Side-chain chemistry of a minibinder against a Euplotes crassus phosphatase

A site built largely from loops, where aromatic rings lie close to charged groups and exposed backbone, poses a problem of balance: a binder must cover nonpolar surface without leaving polar atoms stripped of water and short of partners. Here that site belonged to a protein-tyrosine-phosphatase from Euplotes crassus, and the binder was a helical protein of 72 residues. All structures and binding effects described here were predicted by computer, and none was measured.

Target sequence: MFSTCDIDQILPNLYLGSIFAAGNEETLEDNEITHILTMGNYMEPKFPDKFEYKVCKLDDDDTEDIKQYFHEGIEFIDEAIKNGGTVFVHCAAGVSRSSSMICAYLMKTYNWKFAKALSFTQERRWVVCPNSGFQKQLQEFEIEEGI

Starting binder: SEIAAAERHADIMFRMRLTAVLSQILYLAVQIPNLDGDDAQENLDDIYELSQTARGLIKDHAELKKEFKAAQ

Computed backbone of the complex, before any changes:
Amino acid sequence: MFSTCDIDQILPNLYLGSIFAAGNEETLEDNEITHILTMGNYMEPKFPDKFEYKVCKLDDDDTEDIKQYFHEGIEFIDEAIKNGGTVFVHCAAGVSRSSSMICAYLMKTYNWKFAKALSFTQERRWVVCPNSGFQKQLQEFEIEEGI
Amino acid sequence: SEIAAAERHADIMFRMRLTAVLSQILYLAVQIPNLDGDDAQENLDDIYELSQTARGLIKDHAELKKEFKAAQ
């Protein structure tokens, strides 16, 4: 049996989780979520009148281009936090797509190499495991950003 | 050995992650007979998404096992 409150804190104003937390208004409110970044194809905003949404559409497949979303996702997270907001980043499982975006954010924000960003994220949400294609793209992002 | 210990850890994490994703799939699947068409389709779409993650975990773990064997 899994938890319908499947959400974990990564930073004071940054959370990571699955579609189950994304559909749980009480869980979102209890964590003071203001902004939701959705990483997936078939996950329409459940509460568009309550939260600010950004949707990045992709499948969890090692051939998908996730790197195309890193800069705009990082910008969405930065702007929300800068204005006193709290961001929840999710996909269906909270394992691969959303965790890759979290890693990209940590890498860019703290100048952390991929391995450190991944380890930090896994310590806070143990199921985190970007697929091999996304790991390759995160390593490319590391080089491209001069990290 | 250090390699054998790392491989055992990887196997454990793989089983736990896969079990978590499969449990999510099952939870959504058992609801479908009692949902209307739109809600049932939403569950099916979520199952599709979760299934891609499960397949990725399996594929990537198989490749990792090859790497452990080659390191012996």
């Amino acid at each position: 049996m899994f938890s319908t409150c499947d959400i974990d804190q990564i930073l004071p104003n940054l959370y990571l989780g699955s579609i189950f937390a994304a559909g749980n208004e009480e869980t979102l409110e209890d964590n003071e979520i203001t902004h939701i970044l959705t990483m997936g194809n078939y996950m329409e905003p459940k509460f568009p009148d309550k939260f600010e949404y950004k949707v990045c559409k992709l499948d969890d497949d090692d051939t998908e281009d996730i790197k195309q979303y890193f800069h705009e996702g990082i910008e969405f997270i930065d702007e929300a936090i800068k204005n006193g907001g709290t961001v929840f980043v999710h996909c269906a499982a909270g394992v691969s797509r959303s965790s890759s975006m979290i890693c990209a954010y940590l890498m860019k924000t703290y100048n952390w190499k991929f391995a450190k960003a991944l380890s930090f994220t896994q310590e806070r949400r143990w199921v985190v495991c970007p697929n091999s294609g996304f790991q390759k793209q995160l390593q490319e992002f590391e080089i491209e950003e001069g990290i | 050995s250090e390699i054998a210990a790392a491989e055992r850890h990887a196997d454990i994490m793989f089983r736990m992650r896969l079990t978590a994703v499969l449990s999510q799939i099952l939870y959504l699947a058992v609801q479908i007979p009692n949902l209307d068409g739109d809600d049932a389709q939403e569950n099916l779409d979520d199952i599709y998404e979760l299934s891609q993650t499960a397949r990725g975990l399996i594929k990537d773990h198989a490749e990792l096992k090859k790497e452990f064997k080659a390191a012996q």

Each mutant was made from, and compared with, the best design so far, called the template. Substitutions were always in the binder, and three-letter residue names refer to the target unless assigned to the binder.

The first substitution was tyrosine 27 to glycine, in helix 1, where the ring had rested against the target's Phe2 and Phe20. Computed binding went down sharply. Glycine made no lasting contact, and binder Gln52 also lost its packing with Asp60. Uncovering the phenylalanines was a likely cost, as was glycine's tendency to loosen a helix.

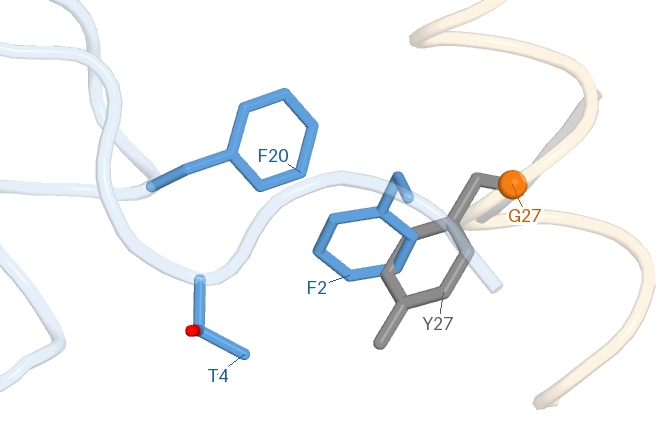
Tyrosine 27 to glycine near target Phe2, Thr4 and Phe20, with the old side chain gray, the new residue orange and the target blue. In every panel, a dashed line is a polar contact in that particular model; the text goes by what most predictions agree on, which may be fewer bonds.

In helix 2, glutamate 49 to tyrosine was paired with lysine 59 to leucine. The glutamate had formed a salt bridge with Arg97, hydrogen-bonded to the Asn41 backbone and touched Tyr42 and Ala92, although it lay near the like charge of Asp59. The lysine had paired with Asp62. This mutant scored far below the template and could not be placed reliably on the target. Removing the salt bridges probably mattered, but the two effects could not be separated.

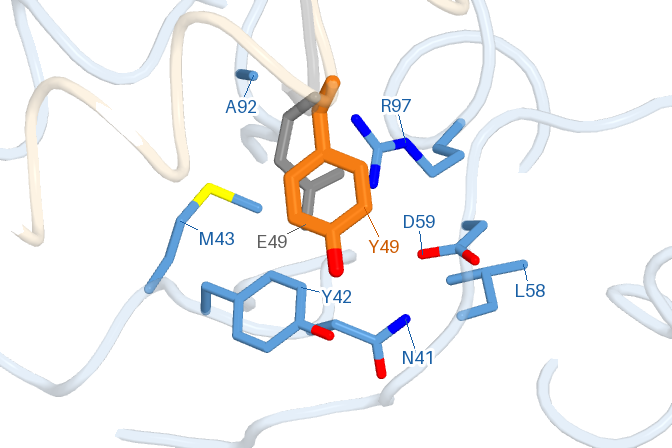
Glutamate 49 to tyrosine, overlaid on the template pose, near target Asn41, Tyr42, Asp59 and Arg97.

Tyrosine 48 to methionine replaced a helix 2 ring that had leaned on Tyr42. The predicted effect was strongly negative. No dependable bound arrangement emerged, so it was only an inference that a flexible chain could not stand in for flat aromatic packing.

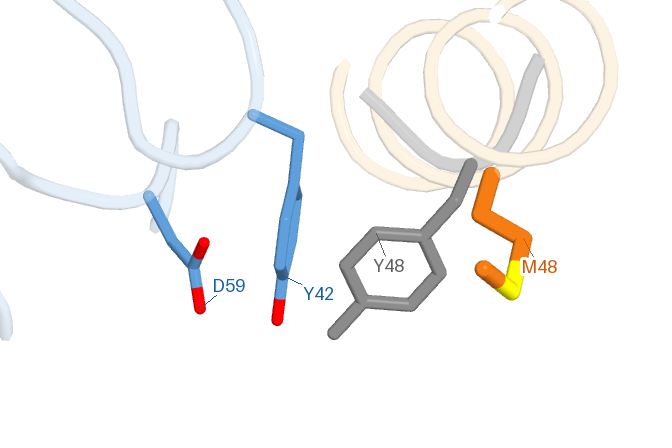
Tyrosine 48 to methionine, overlaid on the template pose, near target Tyr42 and Asp59.

One turn away, aspartate 45 to asparagine altered another neighbor of Tyr42. The mutant outperformed the template in silico and replaced it. Asparagine kept the same contact, so the contacts did not explain the gain.

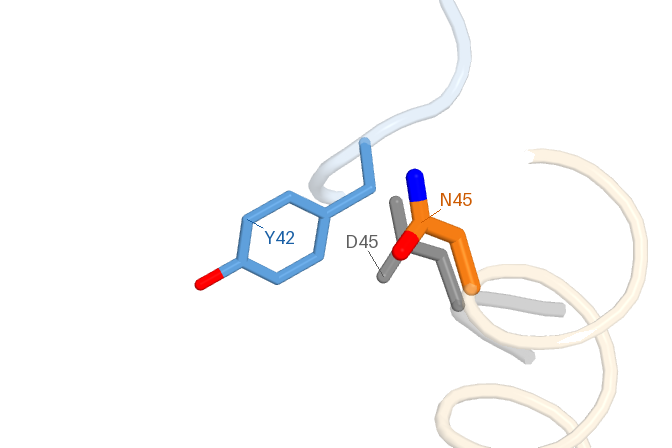
Aspartate 45 to asparagine beside target Tyr42.

Methionine 16 to lysine, in helix 1, came with asparagine 45 to glutamine. The old residues had touched Trp126 and Tyr42, respectively. Computed binding went up, and both substitutions were carried forward. Each new residue kept its predecessor's partner. Lysine can lay its hydrocarbon stem and positive charge against a tryptophan ring, which may have helped, although it was not tested alone.

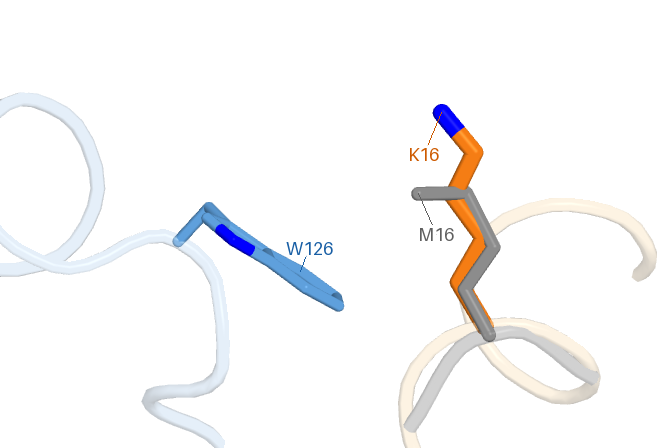
Methionine 16 to lysine beside target Trp126.

The next mutant combined glutamine 24 to methionine in helix 1 with aspartate 46 to tyrosine in helix 2. The glutamine had hydrogen-bonded to Asp6 and touched Phe20, while the aspartate had met Ile19. The pair was computed to be favorable and entered the template. Methionine lay against Phe2, Phe20 and Ala93, tyrosine spanned Ile19 and Met43, and binder Glu49 gained packing with Asn41. Broader nonpolar coverage plausibly explained the joint gain.

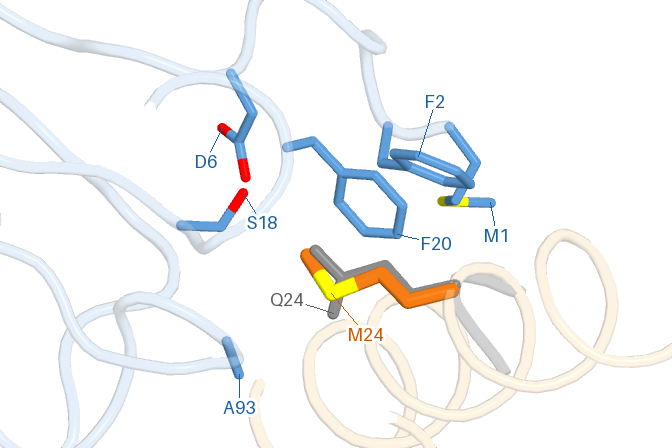
Glutamine 24 to methionine among target Phe2, Asp6, Phe20 and Ala93.

Tyrosine 27 to valine shortened a side chain that by then reached Phe2, Thr4 and Phe20. Computed binding was essentially unchanged, and the tyrosine stayed. Valine touched only Phe20. Set beside the glycine result, this suggested that a modest nonpolar group sufficed, at least in this template.

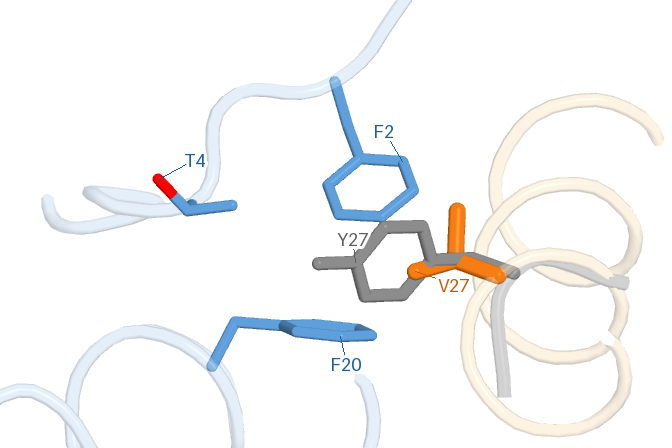
Tyrosine 27 to valine near target Phe2, Thr4 and Phe20.

Valine 21 to serine changed a helix 1 residue that only grazed Ala93 and Val95. The mutant underperformed in silico and was dropped. Serine held no stable contact, binder Arg17 lost its packing with Trp126, and binder Glu49 regained a hydrogen bond to the Asn41 backbone. The valine may have supported nearby packing despite its faint direct contact.

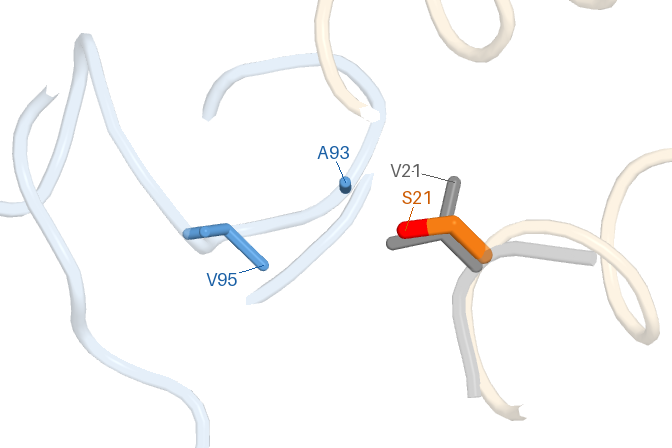
Valine 21 to serine near target Ala93 and Val95.

Tyrosine 46 to methionine and leucine 57 to phenylalanine were made together in helix 2. The tyrosine had covered Ile19 and Met43, and the leucine had met Cys129. The predicted effect was negative, so neither was kept. Methionine retained the tyrosine's partners and added Tyr42, while phenylalanine met Val95 instead of Cys129. Binder Arg17, Glu49 and Gln52 lost packing with target Trp126, Asn41 and Asp60, respectively, hinting that the binder sat slightly differently.

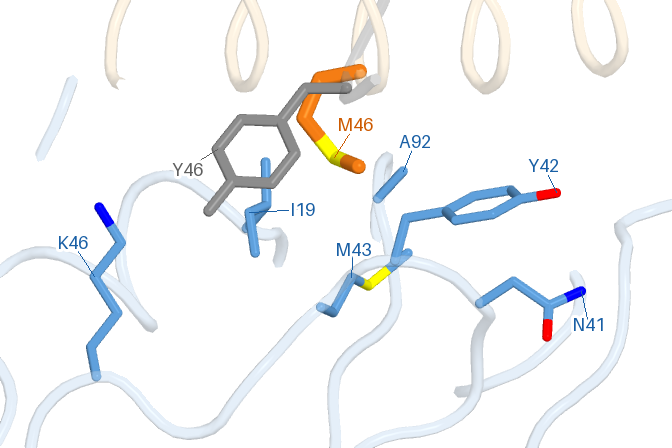
Tyrosine 46 to methionine near target Ile19, Tyr42 and Met43.

Glutamate 42 to asparagine accompanied glutamine 45 to phenylalanine. These helix 2 residues had supplied a salt bridge to Lys46 and packing with Tyr42, respectively. The mutant scored about level with the template, which was retained. Phenylalanine stayed on Tyr42 and the salt bridge vanished. Binder Glu49 gained the Asn41 backbone hydrogen bond, and binder Ser23 left Phe2. The bridge was perhaps dispensable, or its loss was offset.

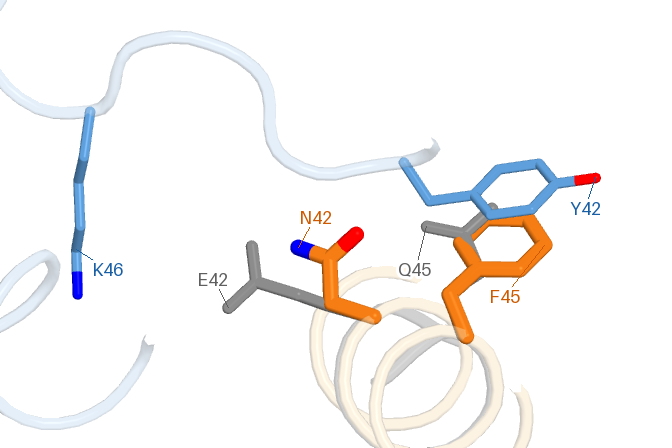
Glutamine 45 to phenylalanine and glutamate 42 to asparagine near target Tyr42 and Lys46.

Glutamine 52 to asparagine and threonine 53 to asparagine changed the part of helix 2 facing an acidic loop. The glutamine had hydrogen-bonded to Asp59 and lain against it and Asp60, while the threonine had hydrogen-bonded to Asp60 and touched Val95. Computed binding fell steeply, and the template stood. The shorter amide at 52 scarcely reached the aspartates, whereas that at 53 kept the hydrogen bond and touched Asp60 and Val95. Lost reach and asparagine's poor fit to helices were both possible causes.

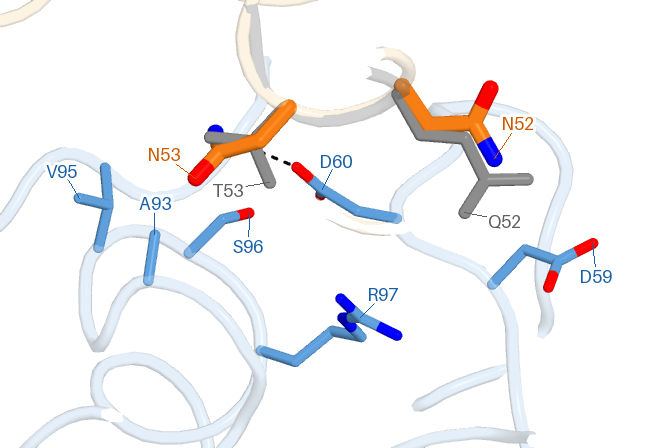
Threonine 53 to asparagine and glutamine 52 to asparagine near target Asp59, Asp60 and Val95.

Methionine 24 to glutamine and glutamine 45 to aspartate restored two starting residues. The methionine had touched Phe2, Phe20 and Ala93, and the outgoing glutamine had touched Tyr42. The predicted effect was neutral, leaving the template in place. The restored glutamine met both phenylalanines and hydrogen-bonded to Asp6, aspartate stayed on Tyr42, and binder Ser23 lost Phe2. Only binder Lys16 and Tyr46 distinguished this mutant from the start, suggesting that together they could sustain most of the predicted gain.

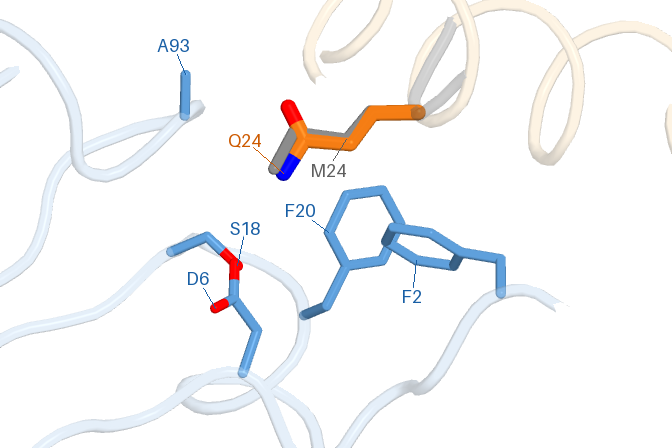
Methionine 24 to glutamine among target Phe2, Asp6, Phe20 and Ala93.

Glutamine 45 to asparagine, made alone, shortened the amide lying on Tyr42. Computed binding held steady, and glutamine was retained. The contact persisted, so amide length seemed unimportant here, which pointed tentatively to the lysine in the earlier pairing of positions 16 and 45.

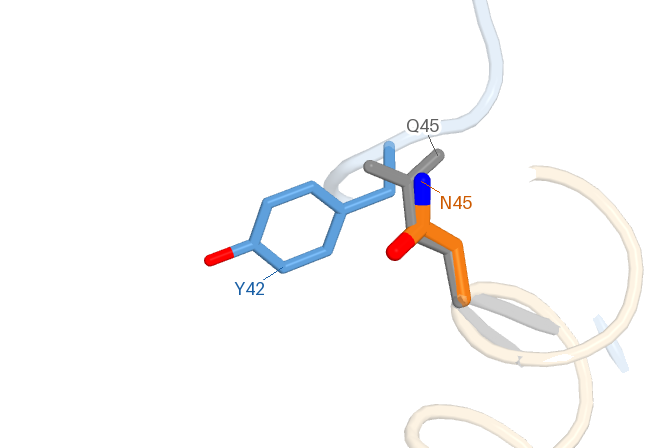
Glutamine 45 to asparagine beside target Tyr42.

Tyrosine 46 to glutamate was combined with glutamate 49 to histidine. The tyrosine had lain on Ile19 and Met43, and the glutamate had bridged to Arg97 while touching Asn41, Tyr42 and Ala92. The pair was computed to be highly unfavorable and was discarded. No trustworthy complex was predicted. A charge beside nonpolar residues and the removal of Arg97's partner could each have contributed.

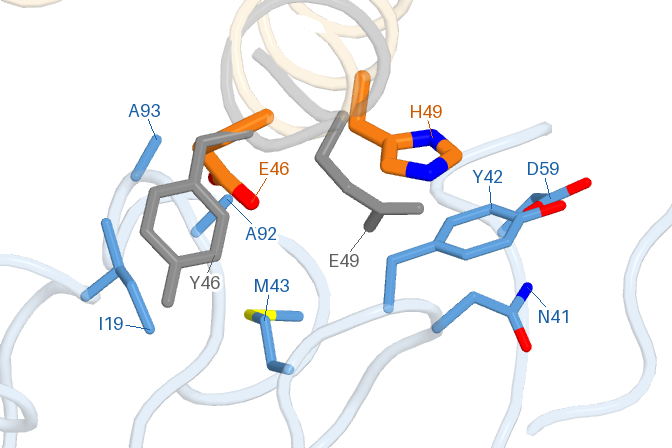
Glutamate 49 to histidine and tyrosine 46 to glutamate, overlaid on the template pose, near target Ile19, Asn41, Tyr42 and Met43.

Methionine 24 to isoleucine and lysine 59 to phenylalanine altered, respectively, the contact with Phe2, Phe20 and Ala93 and the salt bridge to Asp62. The mutant scored below the template and was set aside. Isoleucine kept both rings but missed Ala93, and phenylalanine merely brushed Asp62. A new salt bridge from binder Arg55 to target Asp61 apparently did not make up for these losses.

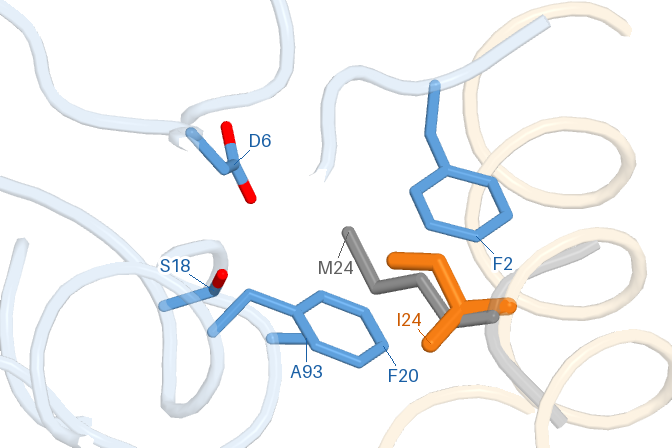
Methionine 24 to isoleucine near target Phe2, Phe20 and Ala93.

In helix 1, alanine 20 to valine came with tyrosine 27 to leucine. The alanine had been in marginal contact with Met1, Trp126 and Val127, and the tyrosine had covered Phe2, Thr4 and Phe20. The mutant roughly matched the template in silico and was not adopted. Valine settled against Trp126 and Val127, and leucine reached both phenylalanines, again suggesting that position 27 did not require a ring.

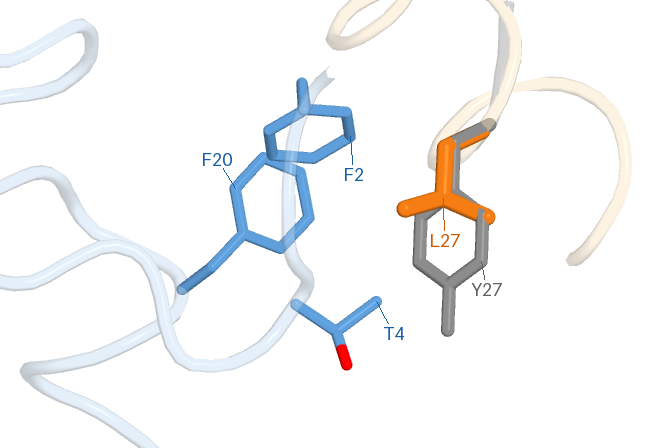
Tyrosine 27 to leucine near target Phe2, Thr4 and Phe20.

Glutamine 45 to tyrosine put a ring where the amide had touched Tyr42. Computed binding hardly moved, and the template remained. Tyrosine kept that contact, and binder Arg55 gained a salt bridge to Asp61. Position 45 appeared to accept very different side chains in this template.

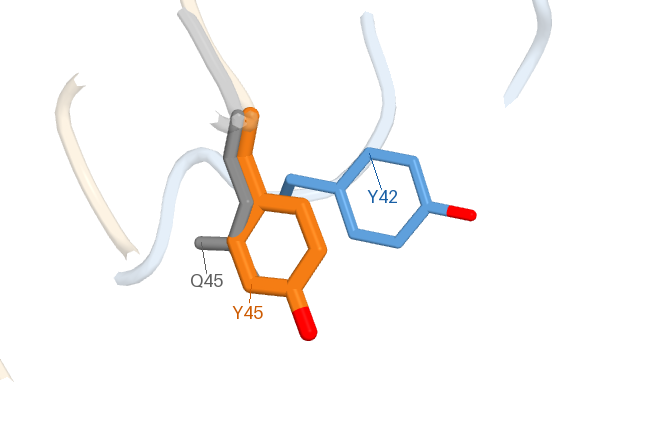
Glutamine 45 to tyrosine beside target Tyr42.

The best design was therefore the template formed by the sixth mutant, carrying methionine 16 to lysine, glutamine 24 to methionine, aspartate 45 to glutamine and aspartate 46 to tyrosine. It far outperformed the start in silico, and its interface was predicted with confidence.

Final binder: SEIAAAERHADIMFRKRLTAVLSMILYLAVQIPNLDGDDAQENLQYIYELSQTARGLIKDHAELKKEFKAAQ

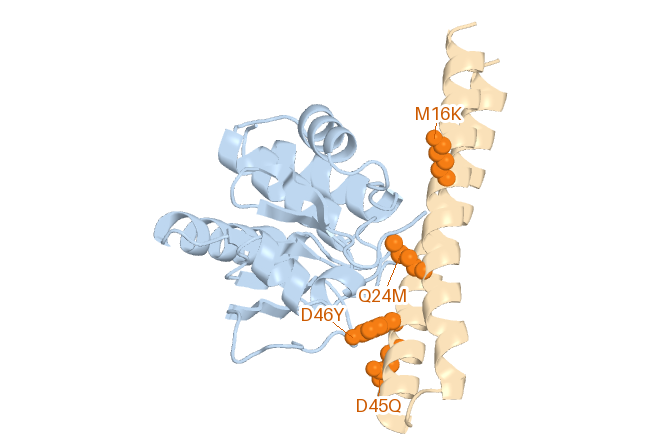
The whole final complex, with the target pale blue, the binder pale orange and side chains that differ from the start as orange spheres.

On helix 1, the predictions favored nonpolar cover for the target's Phe2 and Phe20. Tyrosine, valine or leucine served at binder position 27, beside leucine at 28 and methionine or glutamine at 24. Valine was preferred to serine at 21. Binder Met13 and Lys16 lay against Trp126, while binder Arg17 hydrogen-bonded to the backbone from Trp126 to Val128, although positions 13, 17 and 28 were never varied.

On helix 2, the predictions favored tyrosine at 46 over Ile19 and Met43, tyrosine at 48 against Tyr42, and glutamate at 49 opposite Arg97. They also favored glutamine at 52, threonine at 53 and lysine at 59 along the acidic loop, with leucine at 57 against Cys129. Of these, only position 48 was tested alone. Position 45 was permissive in the later template. The changes to avoid were glycine at 27, methionine for the ring at 48, and combinations that removed the charges at 49 or 59 or placed asparagine at both 52 and 53.